Designing a nanobody against DsrO

A tryptophan on a strand is the landmark of this site on bacterial DsrO, a putative sulfite reductase-associated electron transfer protein. Nearby loops and helices add a mix of hydrophobic and charged side chains.

Target sequence: MNEQRREFIRLAGMGFLASVGATCGLMSSAPLEATDLTVFADSGNGAVRWGMLVDTRKCREGCNKCIESCHTVHNVPDFASAKERVQWIEKRPVASLFSERKALPAQSATLPALCNHCAKAPCVTACPTSAIFRRYDGIVGLDFHRCIGCRACMTACPYSAISFNWKAPRPAIKSLSDGYPTREQGMVEKCNFCSERLAKGLMPACAESCPEHALVFGNLNDPASEIRTLLASSRTLQRKAEQGTKPSVFYII

Starting nanobody: QVQLVESGGGLVQPGGSLRLSCVDSRSDPIPHPTNWYRQAPGKERELVAALLLFDSTDYADSVKGRFTISRDNAKNTVYLQMRDLKPEDTAVYYCNLRPRLGEPRSPWGQGTQVTVSS

Predicted structure:
Amino acid sequence: MNEQRREFIRLAGMGFLASVGATCGLMSSAPLEATDLTVFADSGNGAVRWGMLVDTRKCREGCNKCIESCHTVHNVPDFASAKERVQWIEKRPVASLFSERKALPAQSATLPALCNHCAKAPCVTACPTSAIFRRYDGIVGLDFHRCIGCRACMTACPYSAISFNWKAPRPAIKSLSDGYPTREQGMVEKCNFCSERLAKGLMPACAESCPEHALVFGNLNDPASEIRTLLASSRTLQRKAEQGTKPSVFYII
Amino acid sequence: QVQLVESGGGLVQPGGSLRLSCVDSRSDPIPHPTNWYRQAPGKERELVAALLLFDSTDYADSVKGRFTISRDNAKNTVYLQMRDLKPEDTAVYYCNLRPRLGEPRSPWGQGTQVTVSS
Repeated sequence: MNEQRREFIRLAGMGFLASVGATCGLMSSAPLEATDLTVFADSGNGAVRWGMLVDTRKCREGCNKCIESCHTVHNVPDFASAKERVQWIEKRPVASLFSERKALPAQSATLPALCNHCAKAPCVTACPTSAIFRRYDGIVGLDFHRCIGCRACMTACPYSAISFNWKAPRPAIKSLSDGYPTREQGMVEKCNFCSERLAKGLMPACAESCPEHALVFGNLNDPASEIRTLLASSRTLQRKAEQGTKPSVFYII
Repeated sequence: QVQLVESGGGLVQPGGSLRLSCVDSRSDPIPHPTNWYRQAPGKERELVAALLLFDSTDYADSVKGRFTISRDNAKNTVYLQMRDLKPEDTAVYYCNLRPRLGEPRSPWGQGTQVTVSS
């Protein structure tokens, strides 16, 4: 009950400040509505920190190209039943993404939602075998060989971004891609920021397939990157920021 | 660095057809996604057609139903088939890749001029 009434407001904060004094400003407590740039400062590694930005103003009504490409590339099974559905990315009603914040200037009734690759990921803490882990580049990865199917990560994730293979997935895959392994019954799976594609210098499939360039992927630690430029110049929100997960996915509003 | 070369432009009458070709300068396979753009005099370059992963396609509203983007893997060529051409389609047409991770956009080619005259 109380979580339904919480306001989930994140606004694009200050323009990017490159001066030495901006380091202190970046660590200052911004309003809850502002983008939390301290996530970049707290990475510990600093070399690369991957993030995704969804431009709600550009996502086209009725378009599913991001879902289609992601699920084809990653051999995501296509089960008809909602109880059995496996998804790495989905489009969800705008009202369901942000509690209390219903009036976004979105062109589409639905917007992309994927794993937030949280800097303080509760799914990592919950995994008893370390099958889910956080990489130094900020990606929350999953080693299928270590997964015991306990689903603790699904309970821990506040975004419902983790799916479980209730049935054998191979028969529900129309056309096998040879670029990514299939999973087995009794395993979880989730968006991995296309880590196998990044290793080859390729963009995530969802971003590459968006005709409107509504999905922007980049290095949050690179001030010259498109994602950093947009974060500095736009109002943005993160989903359920008050949960303390520190999401790496941002929404332009 | 991939360099793409456009060809197949020309002068046509309204209602006519042209097929533009896009090839790698070394005849190598063209990586996805590959897009066609156009730039009319005094205007900004605009996306016309996109060839996305798994040969999914998308088109600007102004050309939808008249233009078709396609690929011939045997010839390592991406095509833009233009039908029912109109004077407002007059522009220099370019093909280019979407930017790769951590890299700037690939260089623009010379383009190929399409002129639709009444």

Every structure and every verdict on binding here comes from prediction, and none from measurement. Residues are numbered sequentially along each chain, not by an antibody scheme. Each round mutates the baseline, the best nanobody so far.

1. What does proline in place of Leu101 do? This CDR3 leucine rests in a largely hydrophobic patch formed by the target's Trp50, Leu198, Gly201, Leu202, Met203 and Phe217.

Result: Predicted affinity falls sharply, and the starting design remains the baseline. The variant cannot be placed reliably on the target. Proline probably covers too little of the patch, and it may also distort the loop.

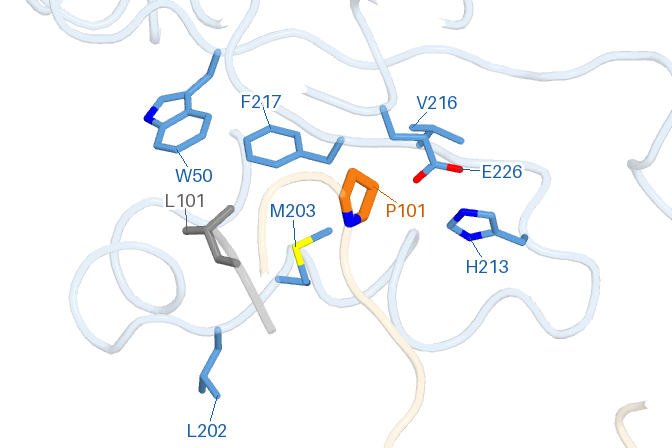
Proline (orange) in place of Leu101 (gray), overlaid on the earlier pose, with target residues including Trp50, Leu202 and Phe217 in blue. In every panel, a dashed line is a polar contact in that particular model; some don't hold up in repeat predictions, and the text doesn't count them.

2. How does asparagine in place of Leu101 fare against the same patch?

Result: Predicted binding is much weaker, so leucine stays. Again no dependable binding mode emerges. Asparagine is close to leucine in size, which suggests that the trouble is polarity: an amide is costly to bury without hydrogen-bond partners.

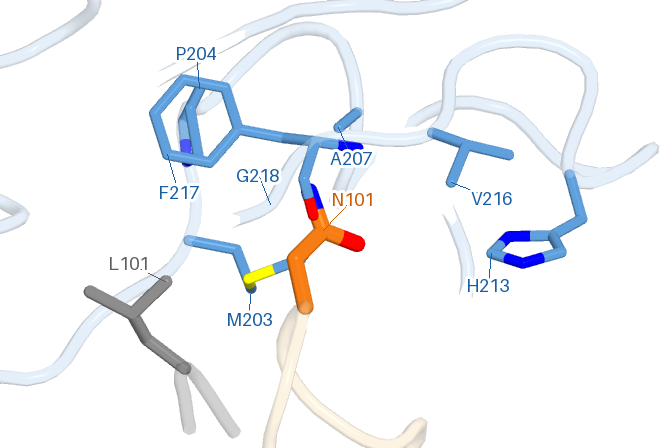
Asparagine in place of Leu101, overlaid on the earlier pose, with the target's Met203, Val216 and Phe217.

3. What happens with tyrosine in place of Asp58? This CDR2 aspartate forms a salt bridge with the target's Arg60 and lies against its Pro211.

Result: Predicted affinity is about the same, and the baseline keeps aspartate. Tyrosine gives up the salt bridge but touches the target's Lys65 as well as Pro211. Packing by the ring may make up for the lost charge pair.

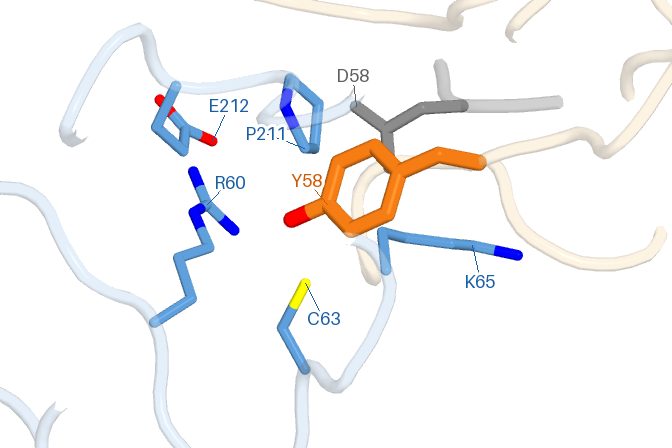
Tyrosine in place of Asp58, with the target's Arg60, Lys65 and Pro211.

4. What comes of tyrosine in place of Arg98 together with isoleucine in place of Leu101? In CDR3, the arginine hydrogen-bonds to the target backbone at Glu208 and Cys210, while the leucine occupies the hydrophobic patch.

Result: Predicted affinity rises greatly, and the double mutant becomes the baseline. The nanobody shifts, with its Tyr98 lying against the target's Met203, Ala207, Glu208 and His213 and hydrogen-bonding to the Ala207 backbone. Its Ile101 meets the target's Trp50, Gly201, Met203 and Phe217, with a backbone-to-backbone hydrogen bond to Gly201. The nanobody's Arg100 also gains contact with that glycine and a hydrogen bond to the target's Lys200 backbone. Broader packing plausibly explains the gain, though this round cannot divide the credit.

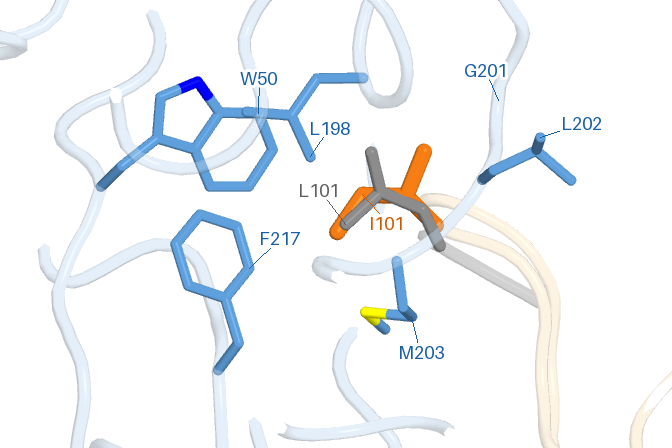
Isoleucine in place of Leu101, with the target's Trp50, Leu198, Gly201, Leu202, Met203 and Phe217.

5. How does the patch around the target's Trp50 and Phe217 respond to tyrosine in place of Ile101?

Result: The calculation strongly disfavors the mutation, and isoleucine stays. Tyrosine keeps the backbone hydrogen bond and still touches the target's Trp50 and Met203, but loses packing with Gly201 and Phe217. The nanobody's Arg100 also slips off the glycine. The long, polar-tipped ring probably fits this patch less well than a compact aliphatic group.

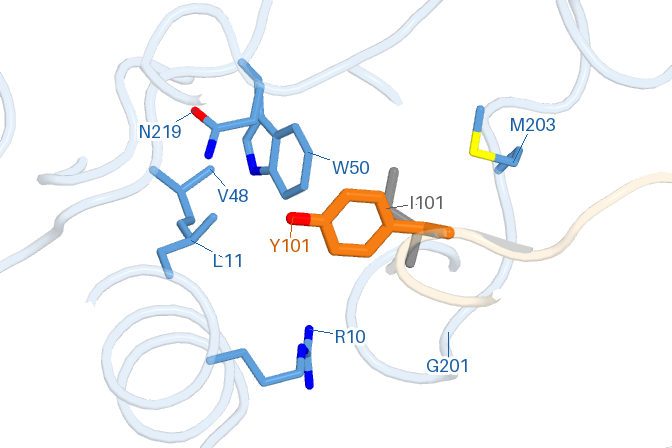
Tyrosine in place of Ile101, with the target's Trp50, Gly201 and Met203.

6. What is the effect of asparagine in place of Leu52, a CDR2 residue that sits against the target's Lys65 and Ser209?

Result: Predicted binding is far weaker, and the baseline stands. Asparagine retains only the serine contact, and the nanobody's Asp58 leaves the target's Pro211. New hydrogen bonds, from the nanobody's Tyr98 to the target's Leu215 backbone and from its Arg105 to the target's His213, do not compensate. Leucine likely suits the hydrocarbon stem of the lysine better than an amide does.

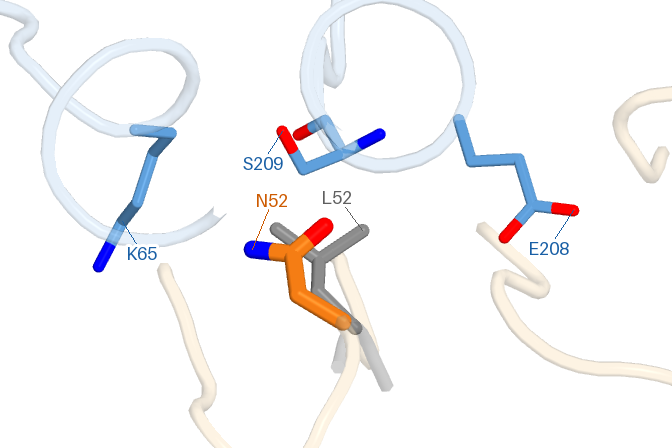
Asparagine in place of Leu52, with the target's Lys65, Glu208 and Ser209.

7. What about glutamine in place of Tyr98, whose ring lies against the target's Met203, Ala207, Glu208 and His213?

Result: Predicted affinity falls steeply, so tyrosine is retained. The modelled complex is too uncertain to show new contacts. Glutamine can form hydrogen bonds, but it presumably cannot replace the ring's broad packing surface.

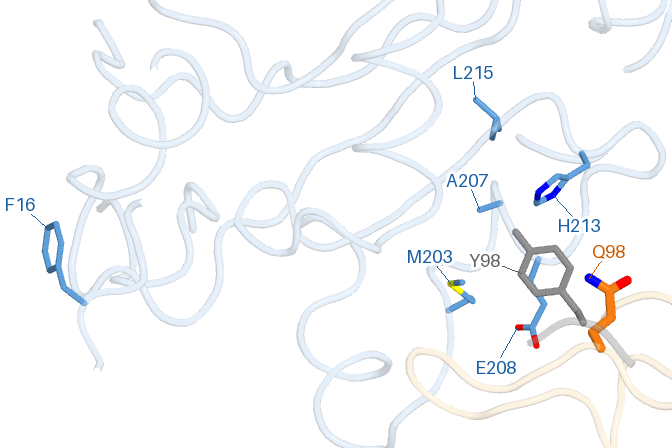
Glutamine in place of Tyr98, with the target's Met203, Ala207, Glu208 and His213.

8. What follows from aspartate in place of Thr57 plus glutamate in place of Asp58? In CDR2, the threonine's backbone hydrogen-bonds to the target's Lys65, and its neighbour contacts the target's Arg60 and Pro211.

Result: The pair is heavily disfavored by the calculation and is dropped. No trustworthy pose is found. Extra negative charge might seem suited to lysine and arginine, but salt bridges also depend on geometry. Either mutation, or both, could be responsible.

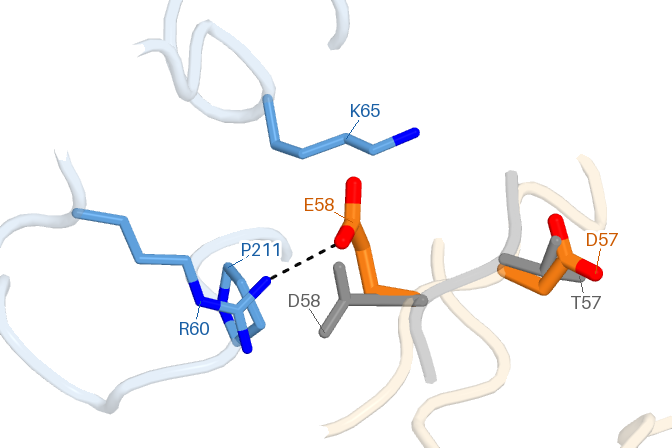
Aspartate in place of Thr57 and glutamate in place of Asp58, with the target's Arg60, Lys65 and Pro211.

9. How does the design fare with valine in place of Asp58, the salt-bridge partner of the target's Arg60?

Result: Predicted binding is weaker, and aspartate remains. Like tyrosine in round 3, valine touches the target's Lys65 and Pro211 without the salt bridge. Its smaller surface may repay less of that loss, although the two were tried on different baselines.

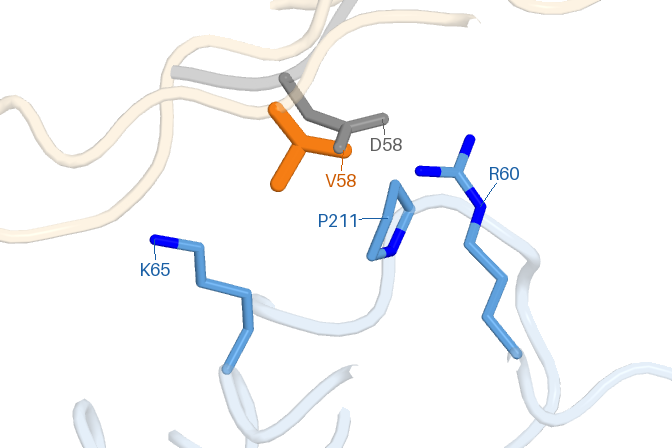
Valine in place of Asp58, with the target's Arg60, Lys65 and Pro211.

10. What does arginine in place of Tyr98 do? It exchanges the ring beside the target's Met203 and His213 for the starting residue, while the nanobody keeps Ile101.

Result: There is a large fall in predicted affinity, and the baseline is unchanged. The nanobody's position becomes uncertain. Isoleucine alone therefore does not reproduce the gain of round 4, which appears to depend on the tyrosine. Whether isoleucine adds anything over leucine alongside that ring is untested.

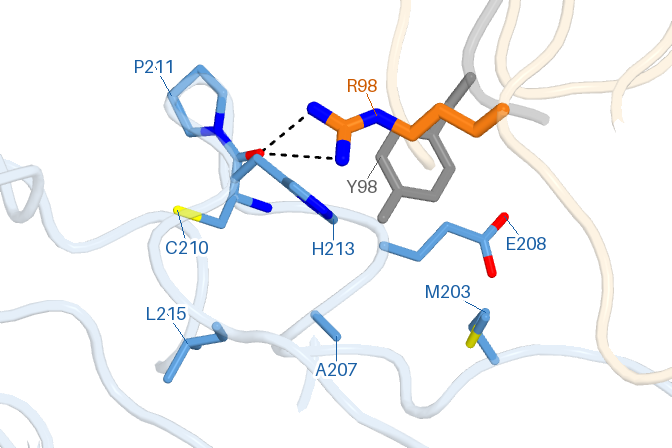
Arginine in place of Tyr98, with the target's Met203, Glu208, Cys210 and His213.

11. What happens with proline in place of Phe54 and valine in place of Pro99? The CDR2 phenylalanine covers Thr72 and Val73 on a target helix, and the CDR3 proline only grazes the target's Met203.

Result: Predicted binding is much weaker, and neither mutation is kept. The calculation settles on no convincing arrangement. Lost aromatic packing is a plausible cause, but so is the reshaping of either loop by adding or removing a proline.

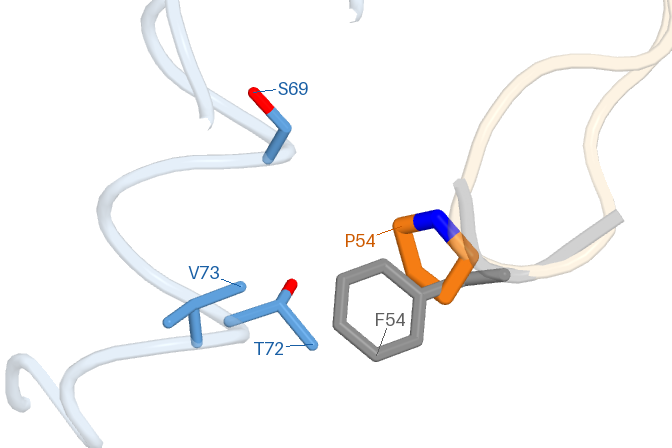
Proline in place of Phe54, overlaid on the earlier pose, with the target's Ser69, Thr72 and Val73.

12. What is the effect of aspartate in place of Arg100? This CDR3 arginine hydrogen-bonds to the target's Lys200 backbone and leans on its Gly201.

Result: The calculation strongly disfavors the charge reversal, so arginine stays. Without a reliable complex, the reason is tentative. Aspartate may be too short for the old contacts, or it may be repelled by acidic target residues such as Glu208.

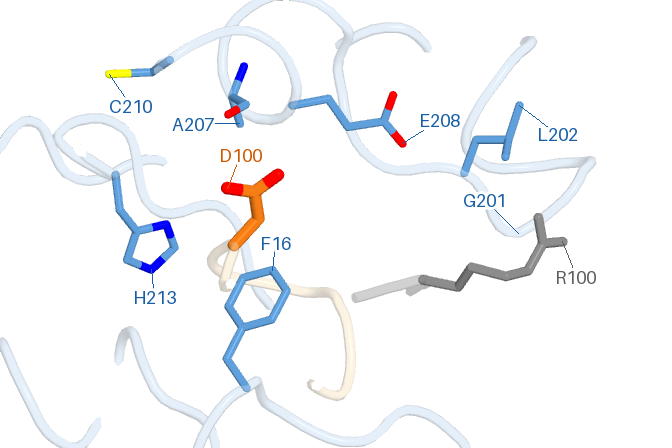
Aspartate in place of Arg100, overlaid on the earlier pose, with the target's Gly201, Leu202 and Glu208.

13. What comes of threonine in place of His32, a CDR1 residue with no consistent contact with the target?

Result: Predicted affinity rises sharply, making this the new baseline. Threonine only brushes the target's Glu208. Elsewhere the nanobody's Arg105 gains packing against the target's Glu226, while its Arg100 loses the hydrogen bond and packing gained in round 4. These contacts do not readily explain so large a gain, though a smaller residue may let the loops settle differently.

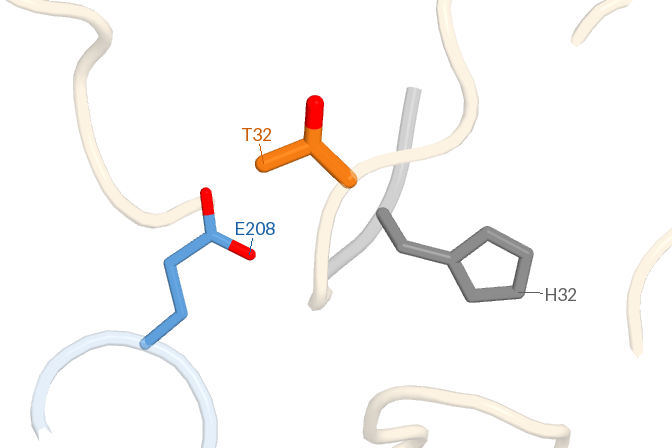
Threonine in place of His32, with the target's Glu208.

14. How does alanine in place of Pro33 fare? This CDR1 proline rests on the target's Glu208.

Result: Predicted binding is stronger, and alanine joins the baseline. It keeps the packing and adds a hydrogen bond from its backbone to the glutamate, which the nanobody's Thr32 now also presses against. Proline has no backbone NH to donate, so supplying one is a likely source of the gain.

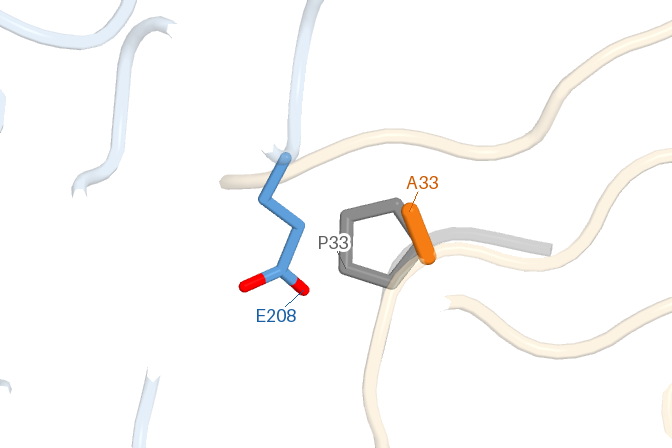
Alanine in place of Pro33, with the target's Glu208.

15. What about arginine in place of Thr57, which hydrogen-bonds through its backbone to the target's Lys65?

Result: Predicted affinity is essentially unchanged, and the baseline keeps threonine. Arginine makes the same backbone bond and adds no contact, which probably explains why the exchange matters so little.

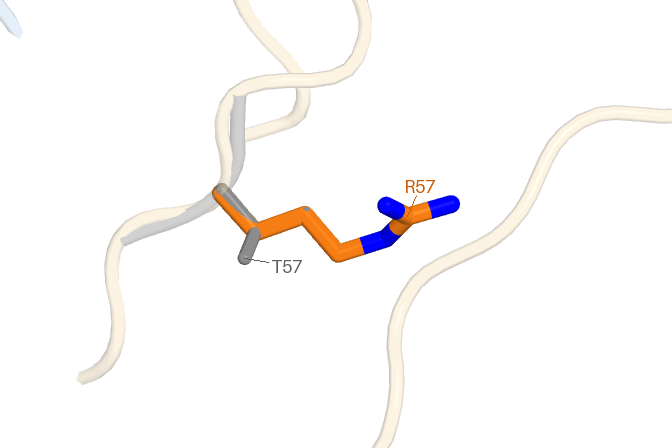
Arginine in place of Thr57, with no target residue near enough to draw.

16. What follows from isoleucine in place of Thr32 together with serine in place of Arg100? The threonine lies against the target's Glu208, and the arginine now only skims the target's Gly201, Leu202 and Met203.

Result: Predicted binding is far weaker, and both mutations are discarded. Isoleucine makes no lasting contact, and serine lightly touches the target's Gly201 and Met203. The nanobody's framework Leu47 comes off the target's Pro211, and its Arg105 loses both hydrogen bond and packing with the target's His213. These losses suggest a wider disturbance, which cannot be assigned to either mutation alone.

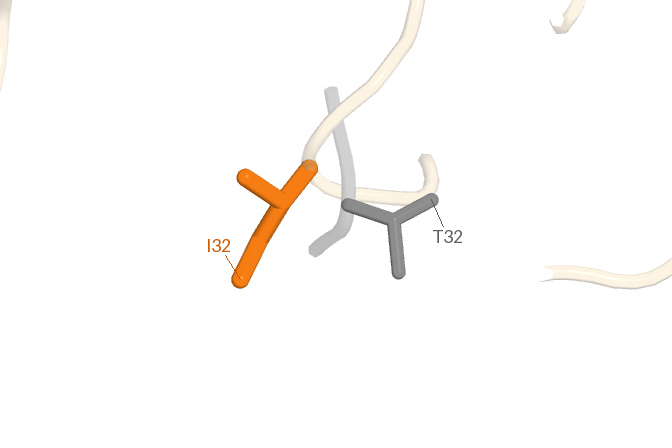
Isoleucine in place of Thr32, with the earlier nanobody overlaid on the new pose and no target residue near enough to draw.

The best design is the baseline from round 14, carrying the new residues Thr32, Ala33, Tyr98 and Ile101. Its interface is modelled with confidence, and its predicted binding is far stronger than that of the starting nanobody.

Final nanobody: QVQLVESGGGLVQPGGSLRLSCVDSRSDPIPTATNWYRQAPGKERELVAALLLFDSTDYADSVKGRFTISRDNAKNTVYLQMRDLKPEDTAVYYCNLYPRIGEPRSPWGQGTQVTVSS

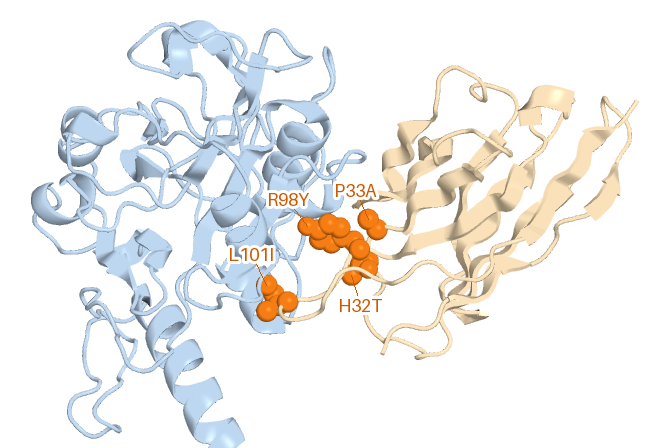
The whole final complex, with the target pale blue, the nanobody pale orange and the side chains that differ from the start as orange spheres.

What does this target want from a binder? In CDR3, the predictions favor a branched aliphatic residue at position 101 for the target's Trp50, Met203 and Phe217 patch, and tyrosine at 98 against the target's Ala207, Glu208 and His213. In CDR1 they favor threonine at 32 and alanine at 33, whose backbone can hydrogen-bond to the target's Glu208.

In CDR2 they favor leucine at 52 against the target's Lys65. Aspartate at 58 pairs with the target's Arg60, though tyrosine does about as well on the starting design, and position 57 accepts threonine or arginine. The final model also sets the nanobody's Phe54 on the target's Thr72 and Val73, and its Arg105 against the target's His213 and Glu226, but neither is tested alone.

The predictions argue against proline, asparagine or tyrosine at 101, glutamine or arginine at 98, asparagine at 52, valine at 58 and aspartate at 100. They also disfavor, as pairs, the nanobody's Asp57 with Glu58, Pro54 with Val99, and Ile32 with Ser100.